Student: The target is a response regulatory domain-containing protein from Bacteroidota: MNVSNQYPTNVLIAEDDDEDYLIFSLAIEELSFKVILSRAENGDILFKLLDEKNPDIVFLDLLMPCKDGRQCLREIRSNRKYDSIPIIVYTSLSDLQNIEFCYREGSNLYAIKPHTLLELKTILEKIFSIDWKKVLYFPPRSMFVLNPQ

The starting nanobody, numbered sequentially, is: EVQLVESGGGLVQPGGSLRLSCAASGFTLSEYFMSWVRQAPGKGLEWVATIRGTVGSRYYVDSVKGRFTISRDNAKKSLYLQMNSLRAEDTAVYYCARIEGVYFFSGQIYGIDHRGQGTLVTVSS

Co-folded model of the target and the binder:
């Protein structure tokens, strides 16, 4: 029996949009393993919860009030206590400038928000096929952006 | 032309310290994942440490955490590995490597783009 199946995965999502959060939470509930989901509605709450929750993985929307998600990414990666925490950018932004910035600044994967719940489940299954508690994963550039197709 | 030249290896007693240096040329250091990897006699390559990104986030194999520190100086185009509390099992040829690809904590490494000729570290009484 795998020890990881006995302990919930702590997921922190930085997301200010209630509808996007709801859809994300529904997709998380359909995963085959236990997840504890926490939400940060802005950058200030994100840093508070990073310390309080000690998450196993962070999903980061670049579009947030108060603190730009790109600024949050850079700030997290400048603090060594967070170096081992995988960061998945989860955003509607699809331009090459944001993708390139996140790749260079230490995001582990870049997921463009899909249009359907089924697509989101597919993306989450790909992300969680990696055992983030046991491995460090930084894909080559060609594999960095997740596509629901 | 991309070149990586390691230096600073030598013979040291257990518990001692060494600082390895890597002179890089032909590319911008901060644009790549820069790593130290090592090869013990008769063994395969083992990933030791990586530094990444503009701000320089750092990653280490478990066996060296707390003992080794990777760093870089982008202006001098140099990568460093400070090795403290050295042990016999740290004996290896150490390589400076430019990499892209997938890392695993199992010590496997993929996507070495370039590496230097290496510098020998021997830890022996």
């Amino acid at each position: 029996m795998n020890v990881s199946n006995q302990y919930p995965t702590n997921v922190l999502i930085a997301e200010d949009d209630d509808e996007d959060y709801l859809i994300f939470s529904l997709a998380i509930e359909e995963l085959s393993f236990k997840v504890i989901l926490s939400r940060a509605e802005n950058g200030d709450i994100l840093f508070k919860l990073l310390d309080e929750k000690n998450p196993d993985i962070v999903f980061l929307d670049l579009l947030m009030p108060c603190k730009d998600g790109r600024q949050c990414l850079r700030e997290i990666r400048s603090n060594r206590k967070y170096d081992s925490i995988p960061i998945i950018v989860y955003t509607s932004l699809s331009d090459l400038q944001n993708i390139e910035f996140c790749y260079r600044e230490g995001s582990n994967l870049y997921a463009i928000k899909p249009h359907t719940l089924l697509e989101l489940k597919t993306i989450l299954e790909k992300i969680f096929s990696i055992d983030w508690k046991k491995v460090l994963y930084f894909p080559p550039r060609s594999m960095f952006v997740l596509n629901p197709q | 032309e991309v070149q990586l030249v390691e230096s600073g290896g030598g013979l040291v007693q257990p518990g001692g310290s060494l600082r390895l240096s890597c002179a890089a040329s032909g590319f911008t250091l901060s644009e790549y994942f820069m790593s130290w990897v090592r090869q013990a006699p008769g063994k395969g390559l083992e990933w030791v440490a990586t530094i990444r990104g503009t701000v320089g986030s750092r990653y280490y194999v478990d066996s060296v955490k707390g003992r080794f520190t990777i760093s870089r100086d982008n202006a001098k185009k140099s990568l460093y590995l400070q090795m403290n509390s050295l042990r016999a099992e740290d004996t290896a040829v150490y390589y400076c490597a430019r990499i892209e690809g997938v890392y695993f904590f199992s010590g496997q490494i993929y996507g070495i783009d370039h590496r230097g000729q290496g510098t020998l570290v021997t830890v022996s009484s």

Tutor: All structures and binding changes here are computed predictions, not laboratory measurements.

Student: What does R52I do in the binder's CDR2?

Tutor: It is predicted to be helpful. The starting design has no reliable placement on the target, whereas this variant settles with I52 against target F138. A hydrophobic side chain plausibly suits that ring better than a charged one. This variant becomes the incumbent, the design that further changes build on.

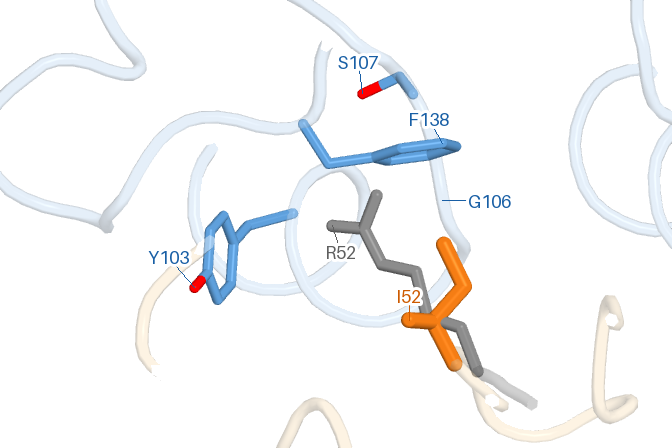
R52I near target Y103 and F138, with the old side chain gray, the new one orange and target residues blue. Each close-up shows one of several predicted models, with close polar atoms joined by dashes; only those that persist from model to model count as bonds in the text.

Student: And Y59E, also in CDR2?

Tutor: That brings a large predicted loss. Y59 hydrogen-bonds to the backbone of target D83 and rests against D83, L136 and F138. With glutamate, the binder has no convincing placement, perhaps because it loses the ring and puts negative charge beside an aspartate.

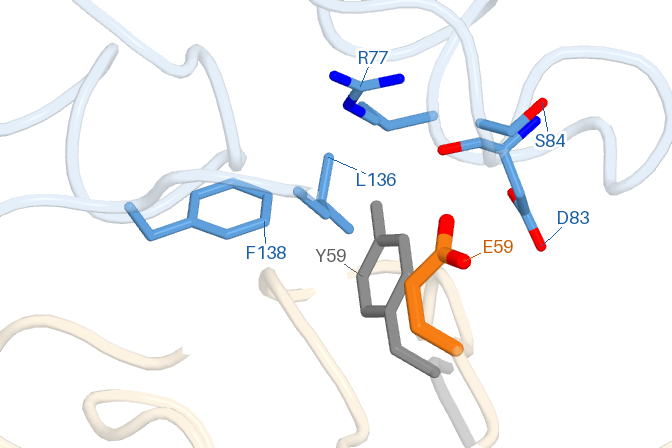
Y59E near target D83, L136 and F138.

Student: What about Y103F in the binder's CDR3?

Tutor: It is predicted to be harmless. Either ring lies against target Y137, so the hydroxyl seems dispensable, although binder E31 loses its salt bridge to target R104. Ties leave the incumbent in place.

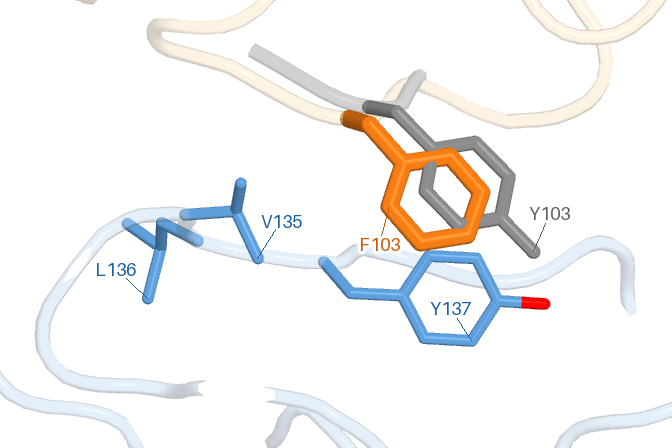
Binder Y103F near target V135, L136 and Y137.

Student: How does S57Y fare in CDR2?

Tutor: The modelled interaction gets weaker. Serine touches target R77 and hydrogen-bonds to its backbone, while tyrosine leaves the docking uncertain. The ring may be hard to accommodate in this incumbent.

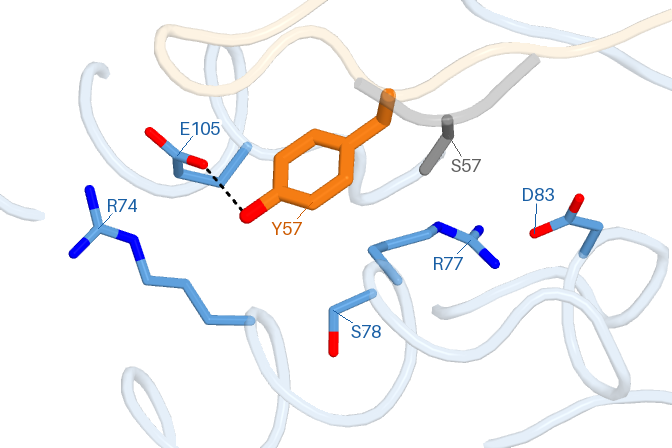
S57Y near target R77, S78 and E105.

Student: And S57F together with Y103W?

Tutor: The pair is predicted to be harmful. Larger side chains replace those touching target R77 and Y137, and no dependable arrangement emerges. Crowding is possible, but neither change can be blamed alone.

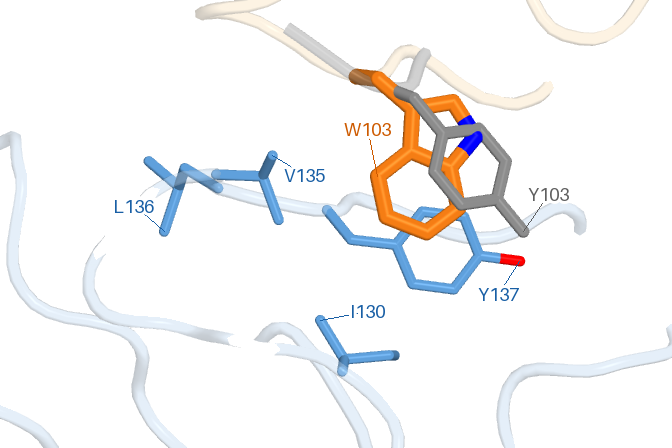
Binder Y103W near target V135, L136 and Y137.

Student: What happens with V102F and Y103D in CDR3?

Tutor: There is a large predicted gain, and both enter the incumbent. F102 keeps valine's backbone hydrogen bond with target F138 and adds packing against it. D103 trades contact with target Y137 for contact with V135 and a hydrogen bond to the L136 backbone. Elsewhere, binder T54 and Y110 gain contacts with target R74 and Y137, while binder V55 and Y59 lose theirs with R77 and L136. This variant cannot tell us which change matters more.

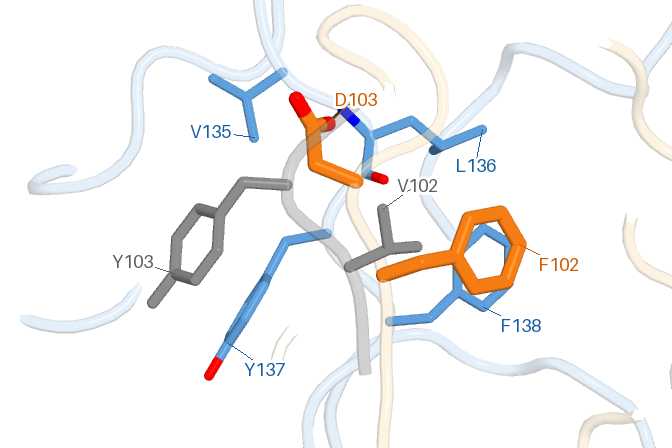
V102F and Y103D near target V135, L136, Y137 and F138.

Student: How about F33L in CDR1 with E100I in CDR3?

Tutor: The modelled interaction gets much weaker. F33 sits against target Y103 and F138, while E100 touches P140 and hydrogen-bonds through its backbone to target Y103. The variant has no reliable placement. Lost aromatic packing is a plausible cause, though the two changes are not separated.

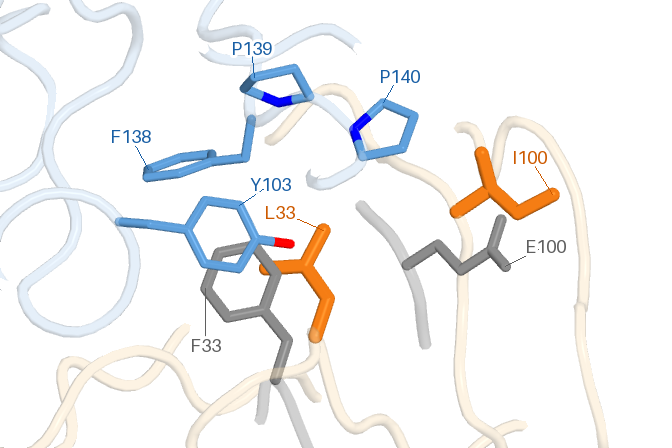
F33L and E100I near target Y103, F138 and P140.

Student: And V55A in CDR2 with D103F?

Tutor: Together they give a predicted loss. Alanine still touches target S78. F103 contacts target V135 and Y137 but lacks the hydrogen bond to L136, and binder E100 loses contact with P140. Either change could be responsible.

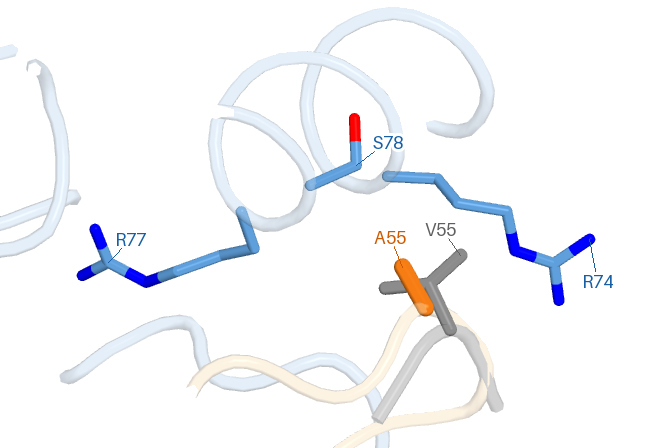
V55A near target R74, R77 and S78.

Student: What does F102T do?

Tutor: The modelled interaction is about unchanged. Threonine keeps the backbone hydrogen bond with target F138 but not the packing. Binder F104 now touches F138 while Y59 loses it, and binder F33 and E100 lose contacts with target Y103. The ring at 102 seems optional, though the incumbent keeps it.

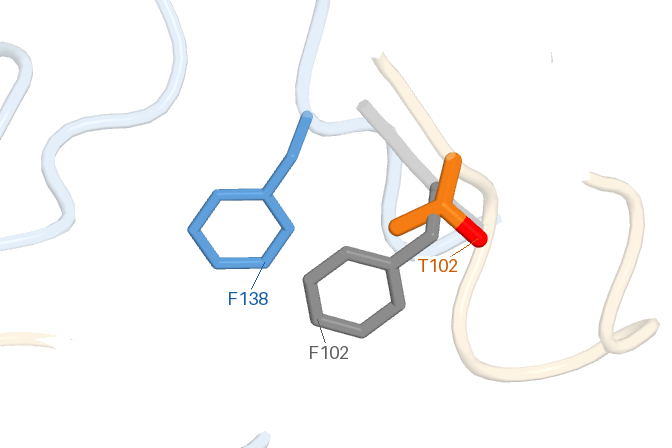
F102T near target F138.

Student: What if I52R puts arginine back?

Tutor: That is predicted to be very harmful. Arginine still touches target F138 and even hydrogen-bonds to the backbone of target Y103. However, binder Y59 and E100 lose their hydrogen bonds to target D83 and Y103, and binder Y110 comes away from P140. Fitting the long, charged side chain apparently costs more than its new bond returns.

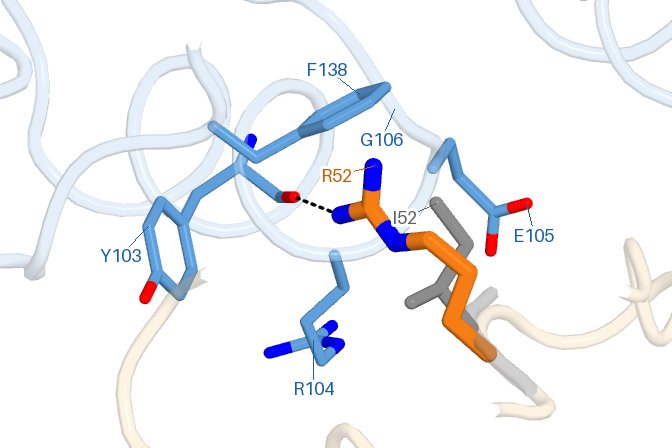
I52R near target Y103, R104 and F138.

Student: And G101W in CDR3?

Tutor: A large predicted loss follows. Glycine only grazes target F138, P139 and P140, and with tryptophan the docking becomes uncertain. There may be no room for the ring, or the loop may need glycine's flexibility.

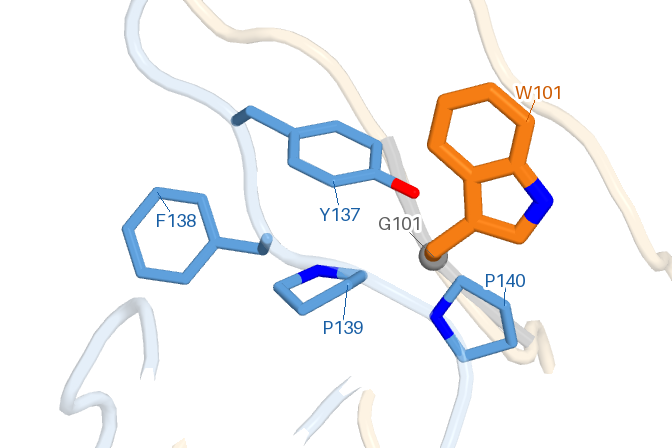
G101W near target F138, P139 and P140.

Student: What about G53L in CDR2?

Tutor: The modelled interaction becomes far weaker. G53 makes a backbone-to-backbone hydrogen bond with target R104. Leucine holds no steady contact, and neighbouring T54 loses its hydrogen bonds to target R74 and E105. The added side chain probably prevents the loop's close approach.

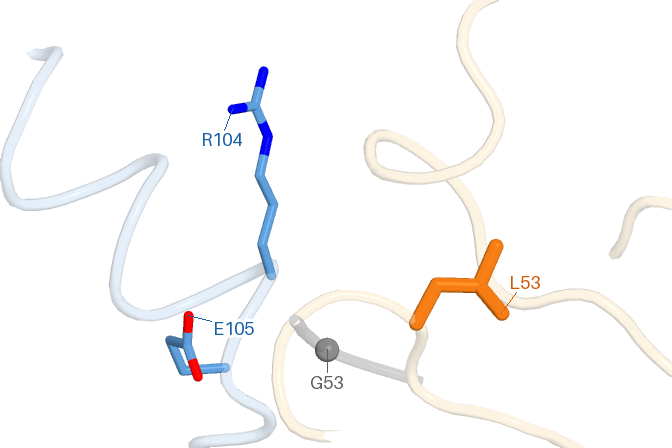
G53L near target R104 and E105.

Student: How does D103I compare?

Tutor: It is predicted to be harmless, and D103 stays. Isoleucine lies against target V135 and Y137 without the hydrogen bond to L136, so that bond seems unnecessary. Phenylalanine touches the same residues in the V55A variant, so contacts alone do not explain the different outcomes.

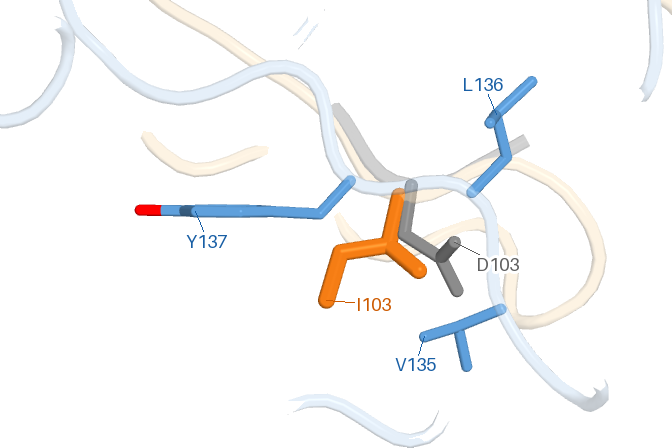
D103I near target V135, L136 and Y137.

Student: And Y110F, further along CDR3?

Tutor: There is no appreciable predicted gain or loss. Both rings rest on target Y137 and P140, suggesting that the hydroxyl adds little.

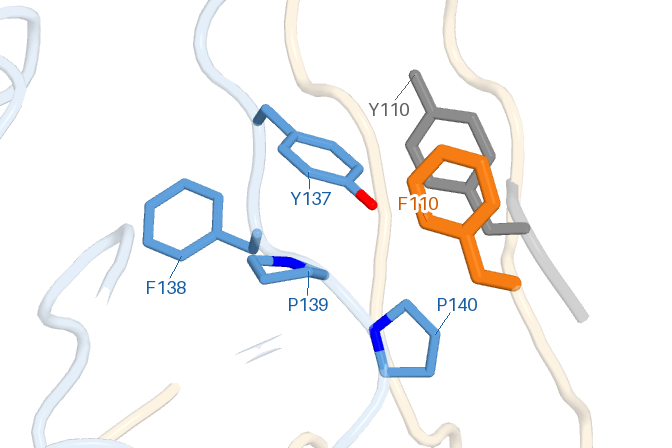
Y110F near target Y137 and P140.

Student: What does S30Q do in CDR1?

Tutor: The modelled interaction stays about the same. Neither residue makes lasting contact with the target, which probably explains the tolerance.

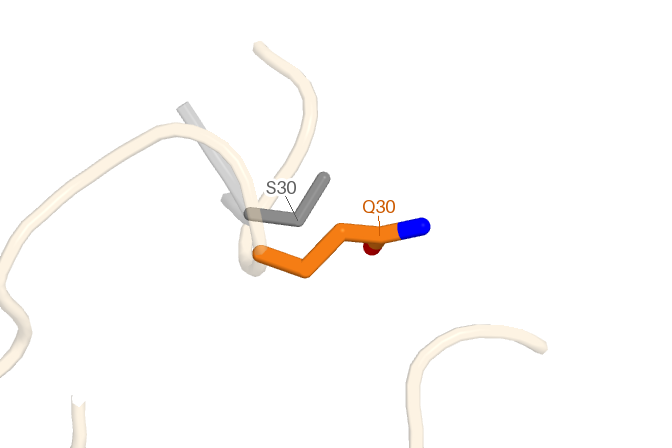
S30Q, with no target residue close enough to be drawn.

Student: How about F104P in CDR3?

Tutor: The modelled interaction gets much stronger, and P104 joins the incumbent. Phenylalanine touches target L136 and shares a backbone hydrogen bond with it. Proline gives up that bond but fits against both L136 and F138, while binder E100 loses contact with P140. Proline's rigidity may hold the loop in a suitable shape, though the contacts alone do not account for so large an effect.

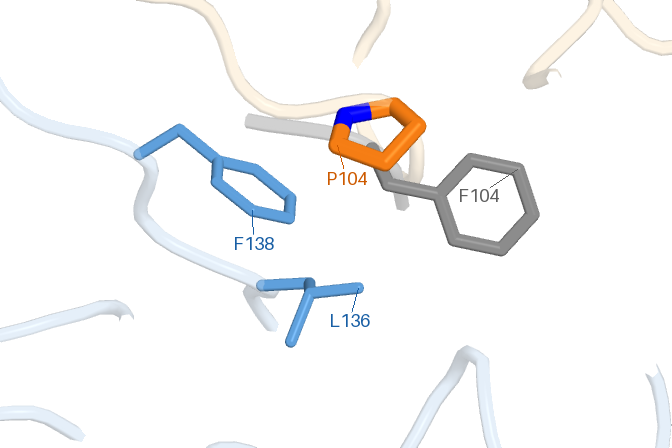
F104P near target L136 and F138.

Student: And F102I?

Tutor: It is predicted to be harmless. Isoleucine preserves both the backbone hydrogen bond and the packing with target F138, again suggesting that no ring is needed. F102 stays.

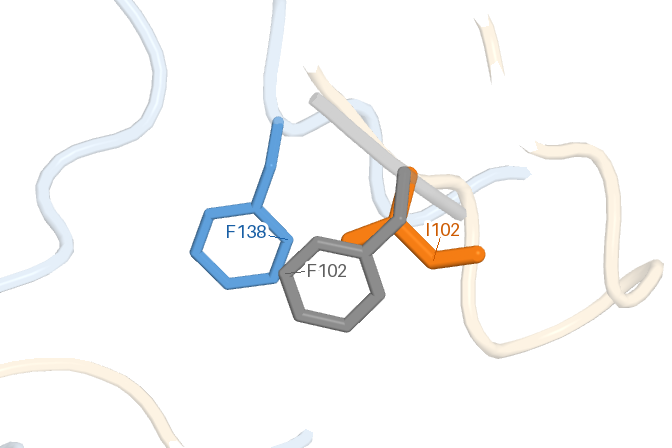
F102I near target F138.

Student: What about S57Y combined with E100K?

Tutor: The pair is predicted to be neutral, so neither is kept. Y57 exchanges serine's hydrogen bond to the target R77 backbone for one to E105, and lies against R77, S78 and E105. Where E100 only brushes the target, K100 touches P140 and hydrogen-bonds through its backbone to target Y103. Binder T54 and V55 lose contacts with R74 and S78, perhaps cancelling those additions. The contrast with S57Y alone could reflect either E100K or the altered CDR3 of this incumbent.

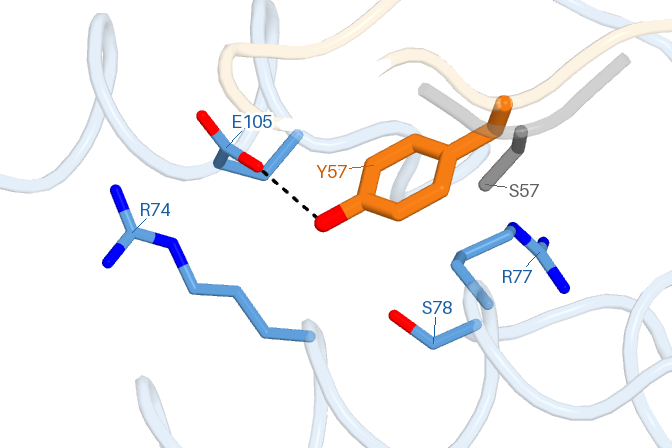
S57Y near target R74, R77, S78 and E105.

Student: Which design comes out best overall?

Tutor: The incumbent carrying R52I, V102F, Y103D and F104P, with a large predicted gain over the start and a confidently modelled interface: EVQLVESGGGLVQPGGSLRLSCAASGFTLSEYFMSWVRQAPGKGLEWVATIIGTVGSRYYVDSVKGRFTISRDNAKKSLYLQMNSLRAEDTAVYYCARIEGFDPFSGQIYGIDHRGQGTLVTVSS

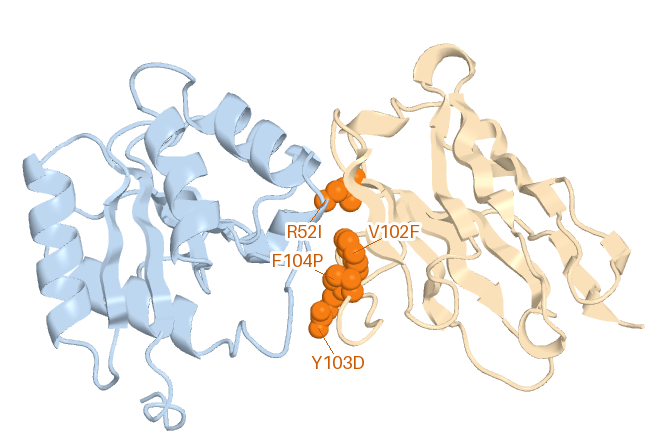
The final complex, with the target pale blue, the binder pale orange and side chains that differ from the start as orange spheres.

Student: So what does this target want from a binder?

Tutor: The predictions favor a hydrophobic cluster around target F138, supplied by binder F33, I52, Y59, F102 and P104. The clearest single gains come from isoleucine over arginine at 52 and proline over phenylalanine at 104.

In CDR2, they favor glycine at 53 against the target R104 backbone, with hydrogen bonds from binder T54 to R74 and E105, S57 to R77, and Y59 to D83.

CDR3 follows the target loop from K134 to P140. Binder position 102 keeps its backbone bond with phenylalanine, isoleucine or threonine. Position 103 accepts aspartate or isoleucine, and aromatics there may be less suitable, though that evidence comes from paired changes. Either tyrosine or phenylalanine serves at 110. Binder F105 also lies along this loop, but no variant tests it.

The predictions argue against arginine at 52, glutamate at 59, bulky replacements for G53 or G101, and F33L paired with E100I. A ring at 57 calls for caution, since its predicted effect depends on the rest of the binder.